# Editing a nanobody against the UPF0235 protein LCC11_36_59

The starting design is a 116-residue nanobody (VHH) modelled against the UPF0235 protein LCC11_36_59 from Verrucomicrobiota. All structures and binding changes here are computed, with none measured in the lab.

Target sequence: MAELNVRVIPNASRDEIVGWHAGALKIKTAVAPESGKANKAICALLAKHLGLPKRAVSVLRGQTNSQKCLLVEGLSEAELRERLGG

Starting nanobody: QVQLQESGGGLVQAGGSLRLSCAASGNISSINYMGWYRQAPGKEREFVAGIVGDRTNYADSVKGRFTISRDNAKNTVYLQMNSLKPEDTAVYYCAAVDGEERTAYWGQGTQVTVSS

Numbering is sequential along each chain and follows no antibody scheme. The nanobody sits mainly by its CDR3, which runs along a target strand. Binder Arg102 and Ala104 both make backbone-to-backbone hydrogen bonds with target Val59, and binder Glu101 forms a salt bridge with target Lys40. Framework Tyr37 and Trp106 rest against target Leu60, while Tyr33 of CDR1 meets target Met1 and Leu71.

Every edit is to the binder. Each trial is built on and compared with the reference, the best design so far.

## Trial 1: Asn32His + Arg102Phe + Thr103Ile

Asn32 grazes target Arg55 and Glu73, and Thr103 hydrogen-bonds to target Gln63. Arg102 lies against target Cys43, Lys54 and Ser58 and bonds to the Lys54 backbone. When these edits enter the reference, predicted binding declines, so they are dropped.

His32 gains a hydrogen bond to target Glu73, and Phe102 meets target Lys40, Cys43 and Lys54. However, the bond to Lys54, the side-chain bond to Gln63 and the Glu101 salt bridge all disappear. The polar losses plausibly outweigh the gain.

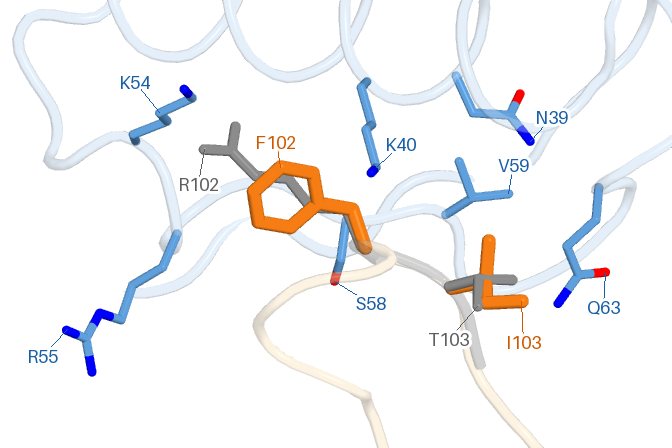
Arg102Phe and Thr103Ile near target Lys40, Lys54 and Gln63, with old side chains gray, new ones orange and target residues blue. In every panel, a dashed line is a polar contact in that particular model; a bond that most other predictions lack is treated as absent in the text.

## Trial 2: Asn32Asp + Arg102Gly + Thr103Leu

The same positions change: Asn32 near target Arg55, Arg102 against target Cys43, and Thr103 bonded to target Gln63. Taken together, the edits appear to disfavor predicted binding strongly and are discarded.

The variant cannot be placed reliably on the target. Removing one side chain and the next one's hydroxyl may loosen CDR3, though the edits cannot be separated.

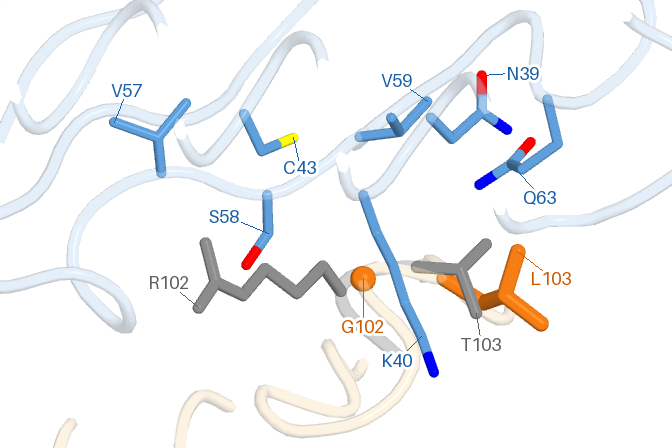
Arg102Gly and Thr103Leu overlaid on the reference pose, near target Cys43, Val59 and Gln63.

## Trial 3: Asn57Trp + Thr103Ser

Asn57, in CDR2, only brushes target Met1, while Thr103 bonds to target Gln63. The variant is expected to bind more strongly and becomes the reference.

Trp57 now packs against target Met1, and Ser103 keeps the Gln63 bond. An indole ring suits methionine's flexible, nonpolar side chain, which may explain the gain, but neither edit is tested alone.

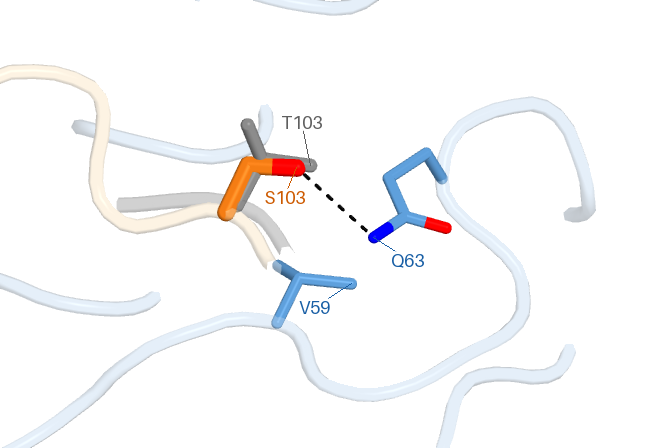
Thr103Ser beside target Val59 and Gln63.

## Trial 4: Gly99Gln

Gly99, in CDR3, makes only fleeting contact with target Arg55. There is reason to expect that Gly99Gln strengthens binding, and it is carried forward.

Gln99 is just as loosely associated with Arg55, and binder Arg102 stops packing against target Lys54. The contacts do not explain the improvement.

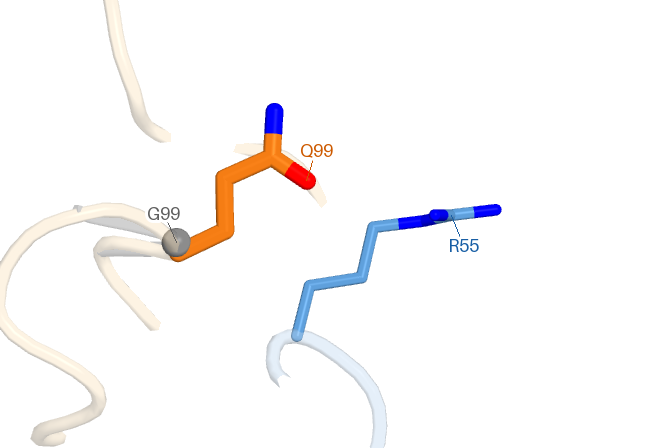
Gly99Gln beside target Arg55.

## Trial 5: Val97Ile

Val97 lies at the edge of contact with target Ser58 and Leu71. When Val97Ile is modelled, the complex is about as stable as before, and the reference stays.

Ile97 reaches both residues and packs against them. There seems to be room for another carbon, but little reward for it.

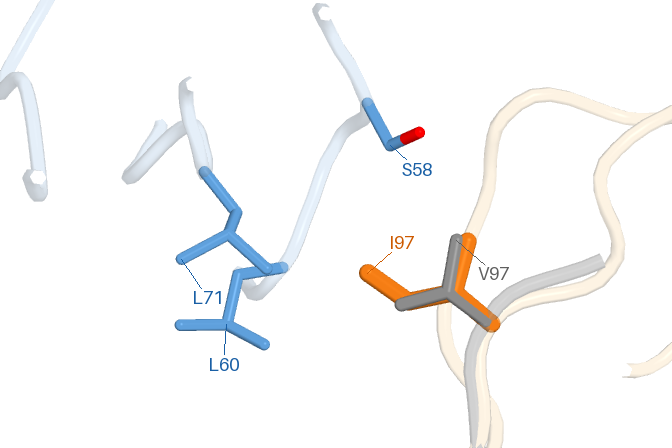
Val97Ile near target Ser58, Leu60 and Leu71.

## Trial 6: Ile28Thr + Gln99Gly + Arg102Asn

Ile28 has no consistent target contact, and Gln99 skims target Arg55. Arg102 rests on target Cys43 and Ser58 and pairs with the Val59 backbone. With these edits in the reference, predicted binding improves. All three are kept, returning position 99 to glycine.

Asn102 retains those contacts and adds hydrogen bonds to the backbones of target Lys54 and Val57. Its short amide seems well placed where that target helix gives way to the strand. Thr28 and Gly99 gain no contacts, making Asn102 the likeliest contributor, although this trial does not isolate it.

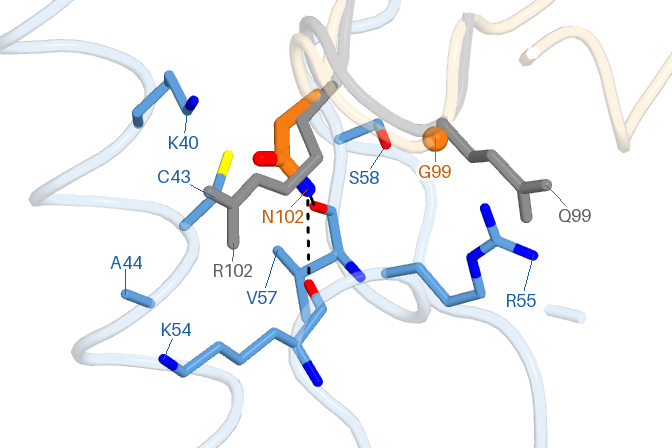
Arg102Asn and Gln99Gly near target Cys43, Lys54, Arg55 and Val57.

## Trial 7: Tyr33Met + Val97Leu + Asn102Tyr

Tyr33 covers target Met1 and Leu71, Val97 grazes target Ser58 and Leu71, and Asn102 bonds to the target backbone at Lys54 and Val57. As a set, the edits appear highly unfavorable for predicted binding and are not kept.

No dependable pose emerges. Losing the amide at 102 or the ring at 33 could each contribute.

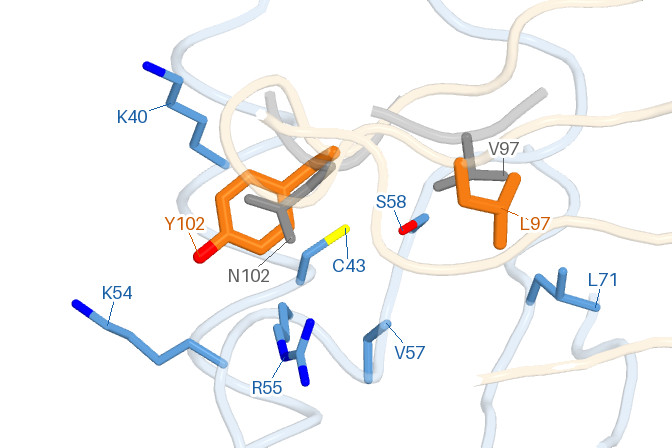
Asn102Tyr and Val97Leu near target Cys43, Val57, Ser58 and Leu71.

## Trial 8: Tyr33Phe + Gly99Arg

Tyr33 sits on target Met1 and Leu71, and Gly99 is just within reach of target Arg55. The variant is predicted to bind far more weakly than the reference, which stands.

Phe33 keeps both contacts, and Arg99 presses against target Arg55. Two adjacent positive charges may be costly, or the tyrosine hydroxyl may matter. The contacts alone do not account for so large a drop.

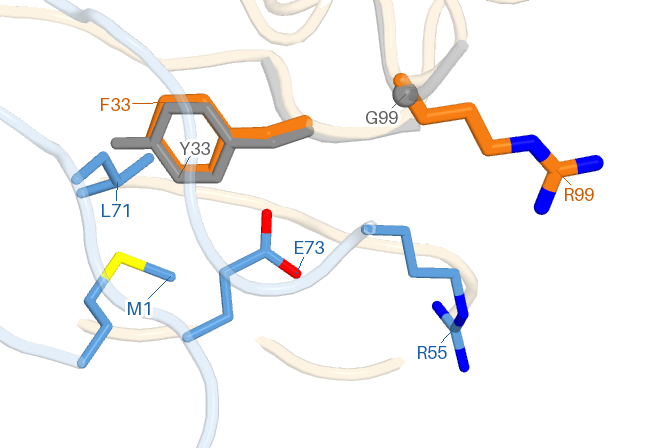
Tyr33Phe and Gly99Arg near target Met1, Arg55, Leu71 and Glu73.

## Trial 9: Asn102Gly

Asn102 nestles against target Cys43 and Ser58 while bonding to the Lys54 and Val57 backbones. There is reason to expect much weaker binding with glycine, so asparagine stays.

The model finds no trustworthy pose. Glycine could still pair with target Val59 through its backbone, so the missing side chain and added flexibility are the probable causes.

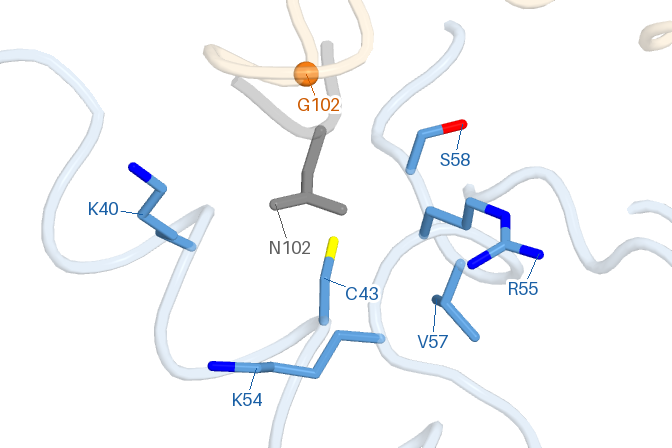
Asn102Gly near target Cys43, Lys54, Val57 and Ser58.

## Trial 10: Asn32Ser

Asn32 lightly touches target Arg55 and Glu73. When Asn32Ser is modelled, the complex is essentially unaffected, and the edit is not adopted.

Ser32 retains only a marginal contact with Arg55. Neither small polar residue appears to contribute much.

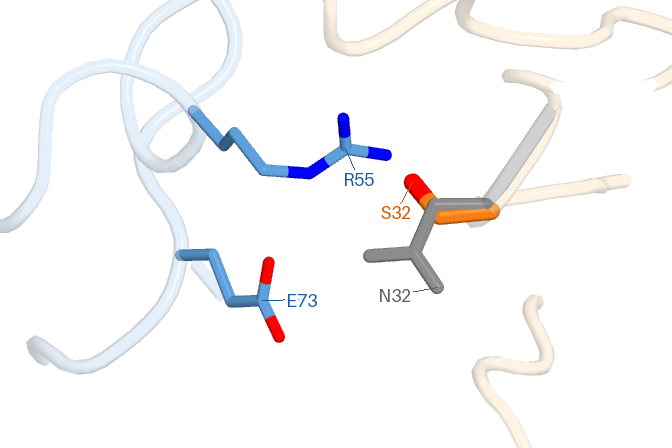
Asn32Ser near target Arg55 and Glu73.

## Trial 11: Tyr33Arg + Gly99Tyr

Tyr33 lies over target Met1 and Leu71, with Gly99 near target Arg55. When the pair is introduced, predicted binding falls sharply, and the reference is unchanged.

Arg33 still meets both residues, and Tyr99 leans on Arg55. Binder Phe47 contacts target Met1 in place of Trp57, and Asn102 loses target Ser58. This suggests a shifted fit, perhaps from putting charge on a nonpolar patch or bulk at 99.

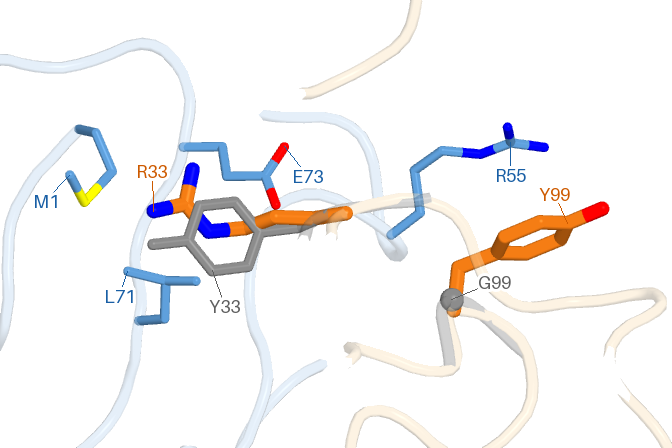
Tyr33Arg and Gly99Tyr near target Met1, Arg55 and Leu71.

## Trial 12: Ser103Ala + Ala104Tyr

Ser103 hydrogen-bonds to target Gln63. Ala104 touches target Leu60, and its backbone bonds to target Val59 and Gln63. Together, the edits appear to undermine predicted binding severely and are set aside.

The pose becomes uncertain. Alanine lacks the hydroxyl, and tyrosine may be too large for a position held so close to the target strand.

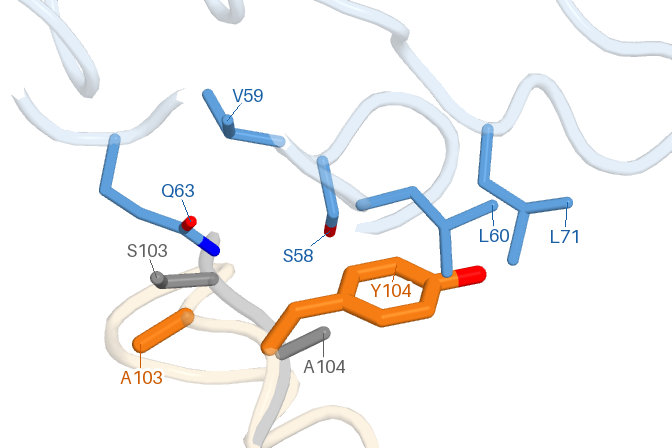
Ala104Tyr and Ser103Ala overlaid on the reference pose, near target Val59, Leu60 and Gln63.

## Trial 13: Asn102Tyr

Asn102, bonded to the target backbone at Lys54 and Val57, now receives tyrosine alone. The variant is expected to bind far more weakly than the reference and is dropped.

Again no reliable pose is found, so this edit could by itself account for trial 7. A rigid ring probably cannot reproduce the amide's close-range bonds.

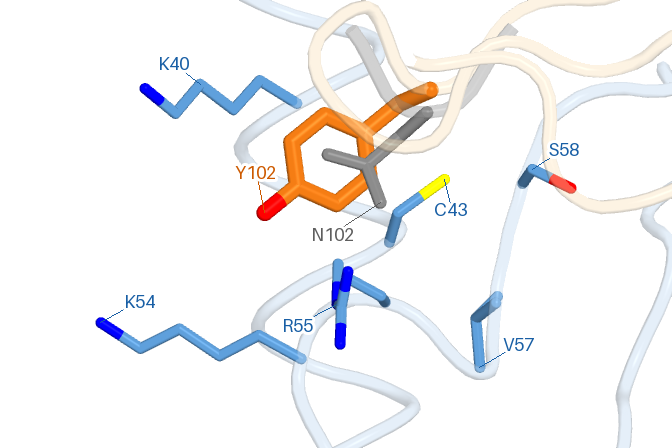
Asn102Tyr near target Cys43, Lys54, Val57 and Ser58.

## Trial 14: Gly99Thr + Asn102Ser + Ser103Trp

Gly99 brushes target Arg55, Asn102 bonds to the target backbone, and Ser103 bonds to target Gln63. There is reason to expect that these edits make binding much weaker, and none is kept.

Thr99 meets target Arg55, Ser102 meets target Lys40, and Trp103 spreads over target Gly36 and Gln63. The Val59 pairing survives, but the hydrogen bonds to Lys54, Val57 and from position 103 to Gln63 do not. New packing seems a poor substitute.

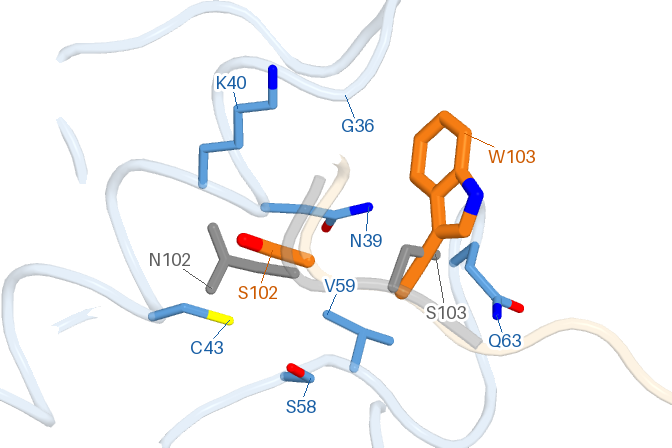
Asn102Ser and Ser103Trp near target Gly36, Lys40, Val59 and Gln63.

## Trial 15: Trp57Ser + Glu100Trp

Trp57 rests on target Met1, and the backbone of Glu100 bonds to target Lys40. When the pair is modelled, the complex is destabilized, so the reference holds.

Trp100 keeps the backbone bond, whereas Ser57 has no lasting target contact. Losing Met1 is a reasonable explanation, though removing a negative charge near target Lys40 and Arg55 may also count.

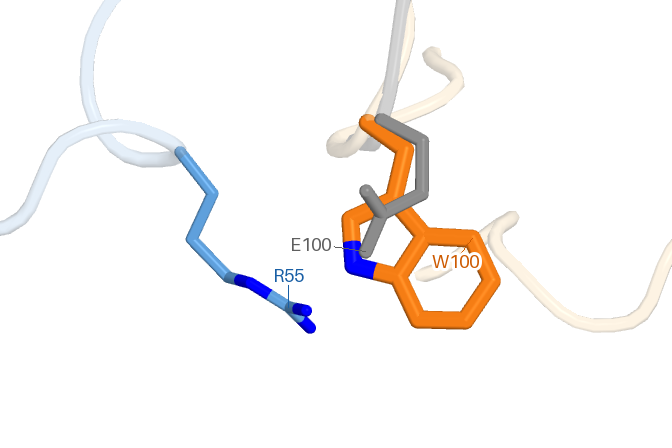
Glu100Trp beside target Arg55.

## Trial 16: Asn102Ser

Asn102 contacts target Cys43 and Ser58 and bonds to the Lys54 and Val57 backbones. When serine alone replaces it, predicted binding declines, and the edit is not retained.

Ser102 touches target Lys40 and Cys43 and still pairs with Val59, but loses Ser58 and the other two bonds. It is probably too short to bridge them. The drop is milder than in trial 14, suggesting that the other edits there add a cost.

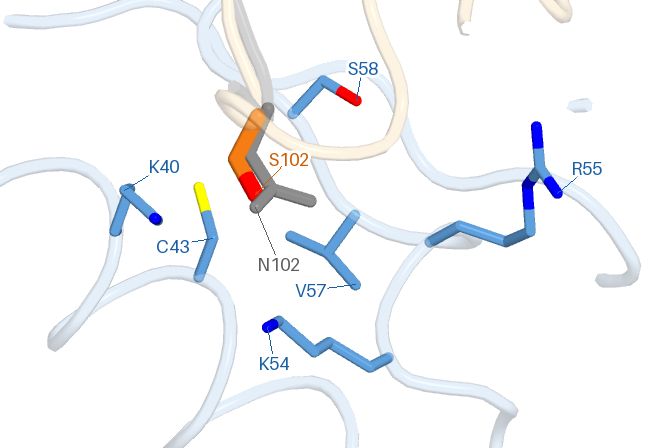
Asn102Ser near target Lys40, Cys43, Lys54 and Val57.

## Trial 17: Val97Asp

Val97 sits just off target Ser58 and Leu71. Taken on its own, Val97Asp appears to disfavor predicted binding heavily, so valine remains.

The variant has no well-defined pose. Since isoleucine is tolerated, the likely problem is a partly buried charge beside a leucine.

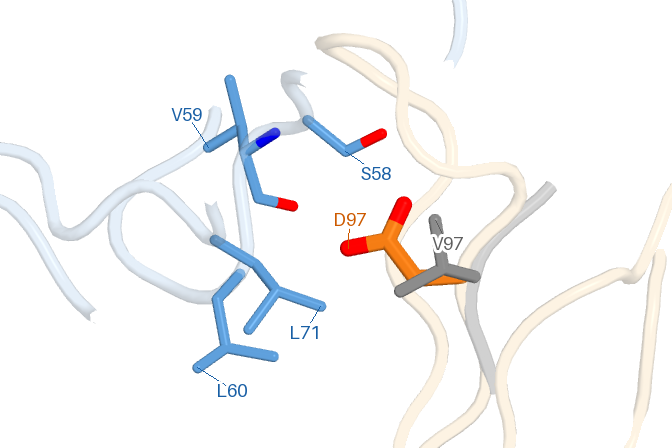
Val97Asp overlaid on the reference pose, near target Ser58, Leu60 and Leu71.

## Trial 18: Val52Leu + Gly99Asp + Asn102Pro

Val52 grazes target Met1 and Glu73, Gly99 grazes target Arg55, and Asn102 bonds to the target backbone at Lys54, Val57 and Val59. The variant is predicted to bind far more weakly than the reference and is discarded.

It cannot be positioned with confidence. Proline lacks both the side-chain amide and a backbone NH, making it a plausible cause, though the other edits may contribute.

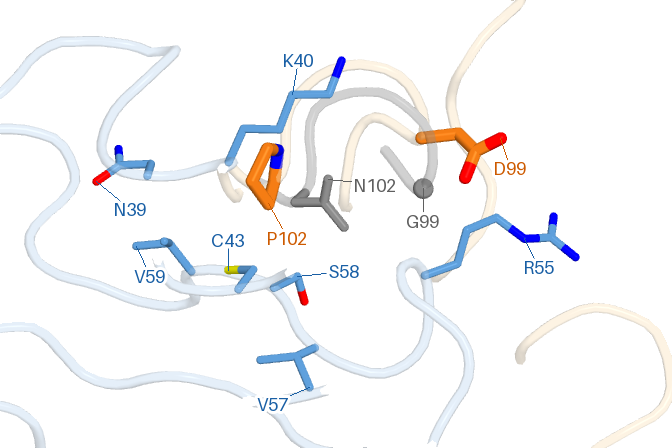
Asn102Pro and Gly99Asp near target Cys43, Arg55, Val57 and Val59.

## The resulting design

The best design is the reference from trial 6, carrying Ile28Thr + Asn57Trp + Arg102Asn + Thr103Ser. It has a confidently modelled interface and is predicted to bind far better than the start.

Final nanobody: QVQLQESGGGLVQAGGSLRLSCAASGNTSSINYMGWYRQAPGKEREFVAGIVGDRTWYADSVKGRFTISRDNAKNTVYLQMNSLKPEDTAVYYCAAVDGEENSAYWGQGTQVTVSS

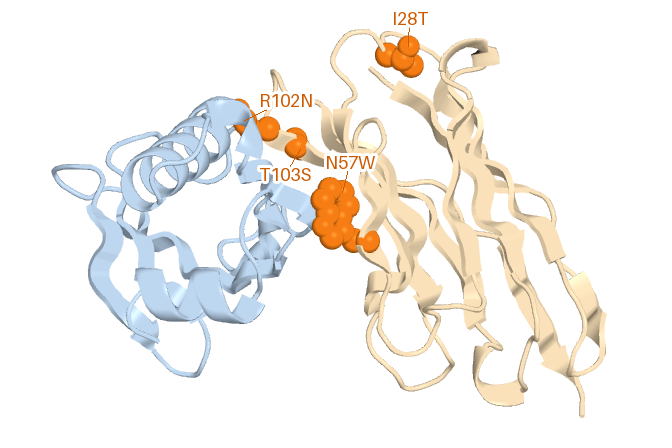
The whole final complex, with the target pale blue, the binder pale orange and side chains that differ from the start as orange spheres.

## What this target wants from a binder

The predictions favor a CDR3 that pairs with the target strand at Val59 through binder positions 102 and 104. Asparagine is preferred at 102, where it also bonds to the backbones of target Lys54 and Val57. Serine is less favorable there, and glycine and tyrosine much less. A small hydroxyl residue at 103, facing target Gln63, and alanine at 104 are favored, although their replacements appear only alongside other edits.

Around this core, the favored designs cover nonpolar target residues with aromatics: binder Tyr33 on Met1 and Leu71, Trp57 on Met1, and the unedited Tyr37 and Trp106 on Leu60. Position 97 suits valine or isoleucine, and position 32 accepts asparagine or serine. Glycine and glutamine both appear at 99 in improved designs, while other residues there occur only in poorly scoring combinations.

The predictions argue against aspartate at 97, against losing the amide at 102, and against trading CDR3's hydrogen bonds for bulkier packing.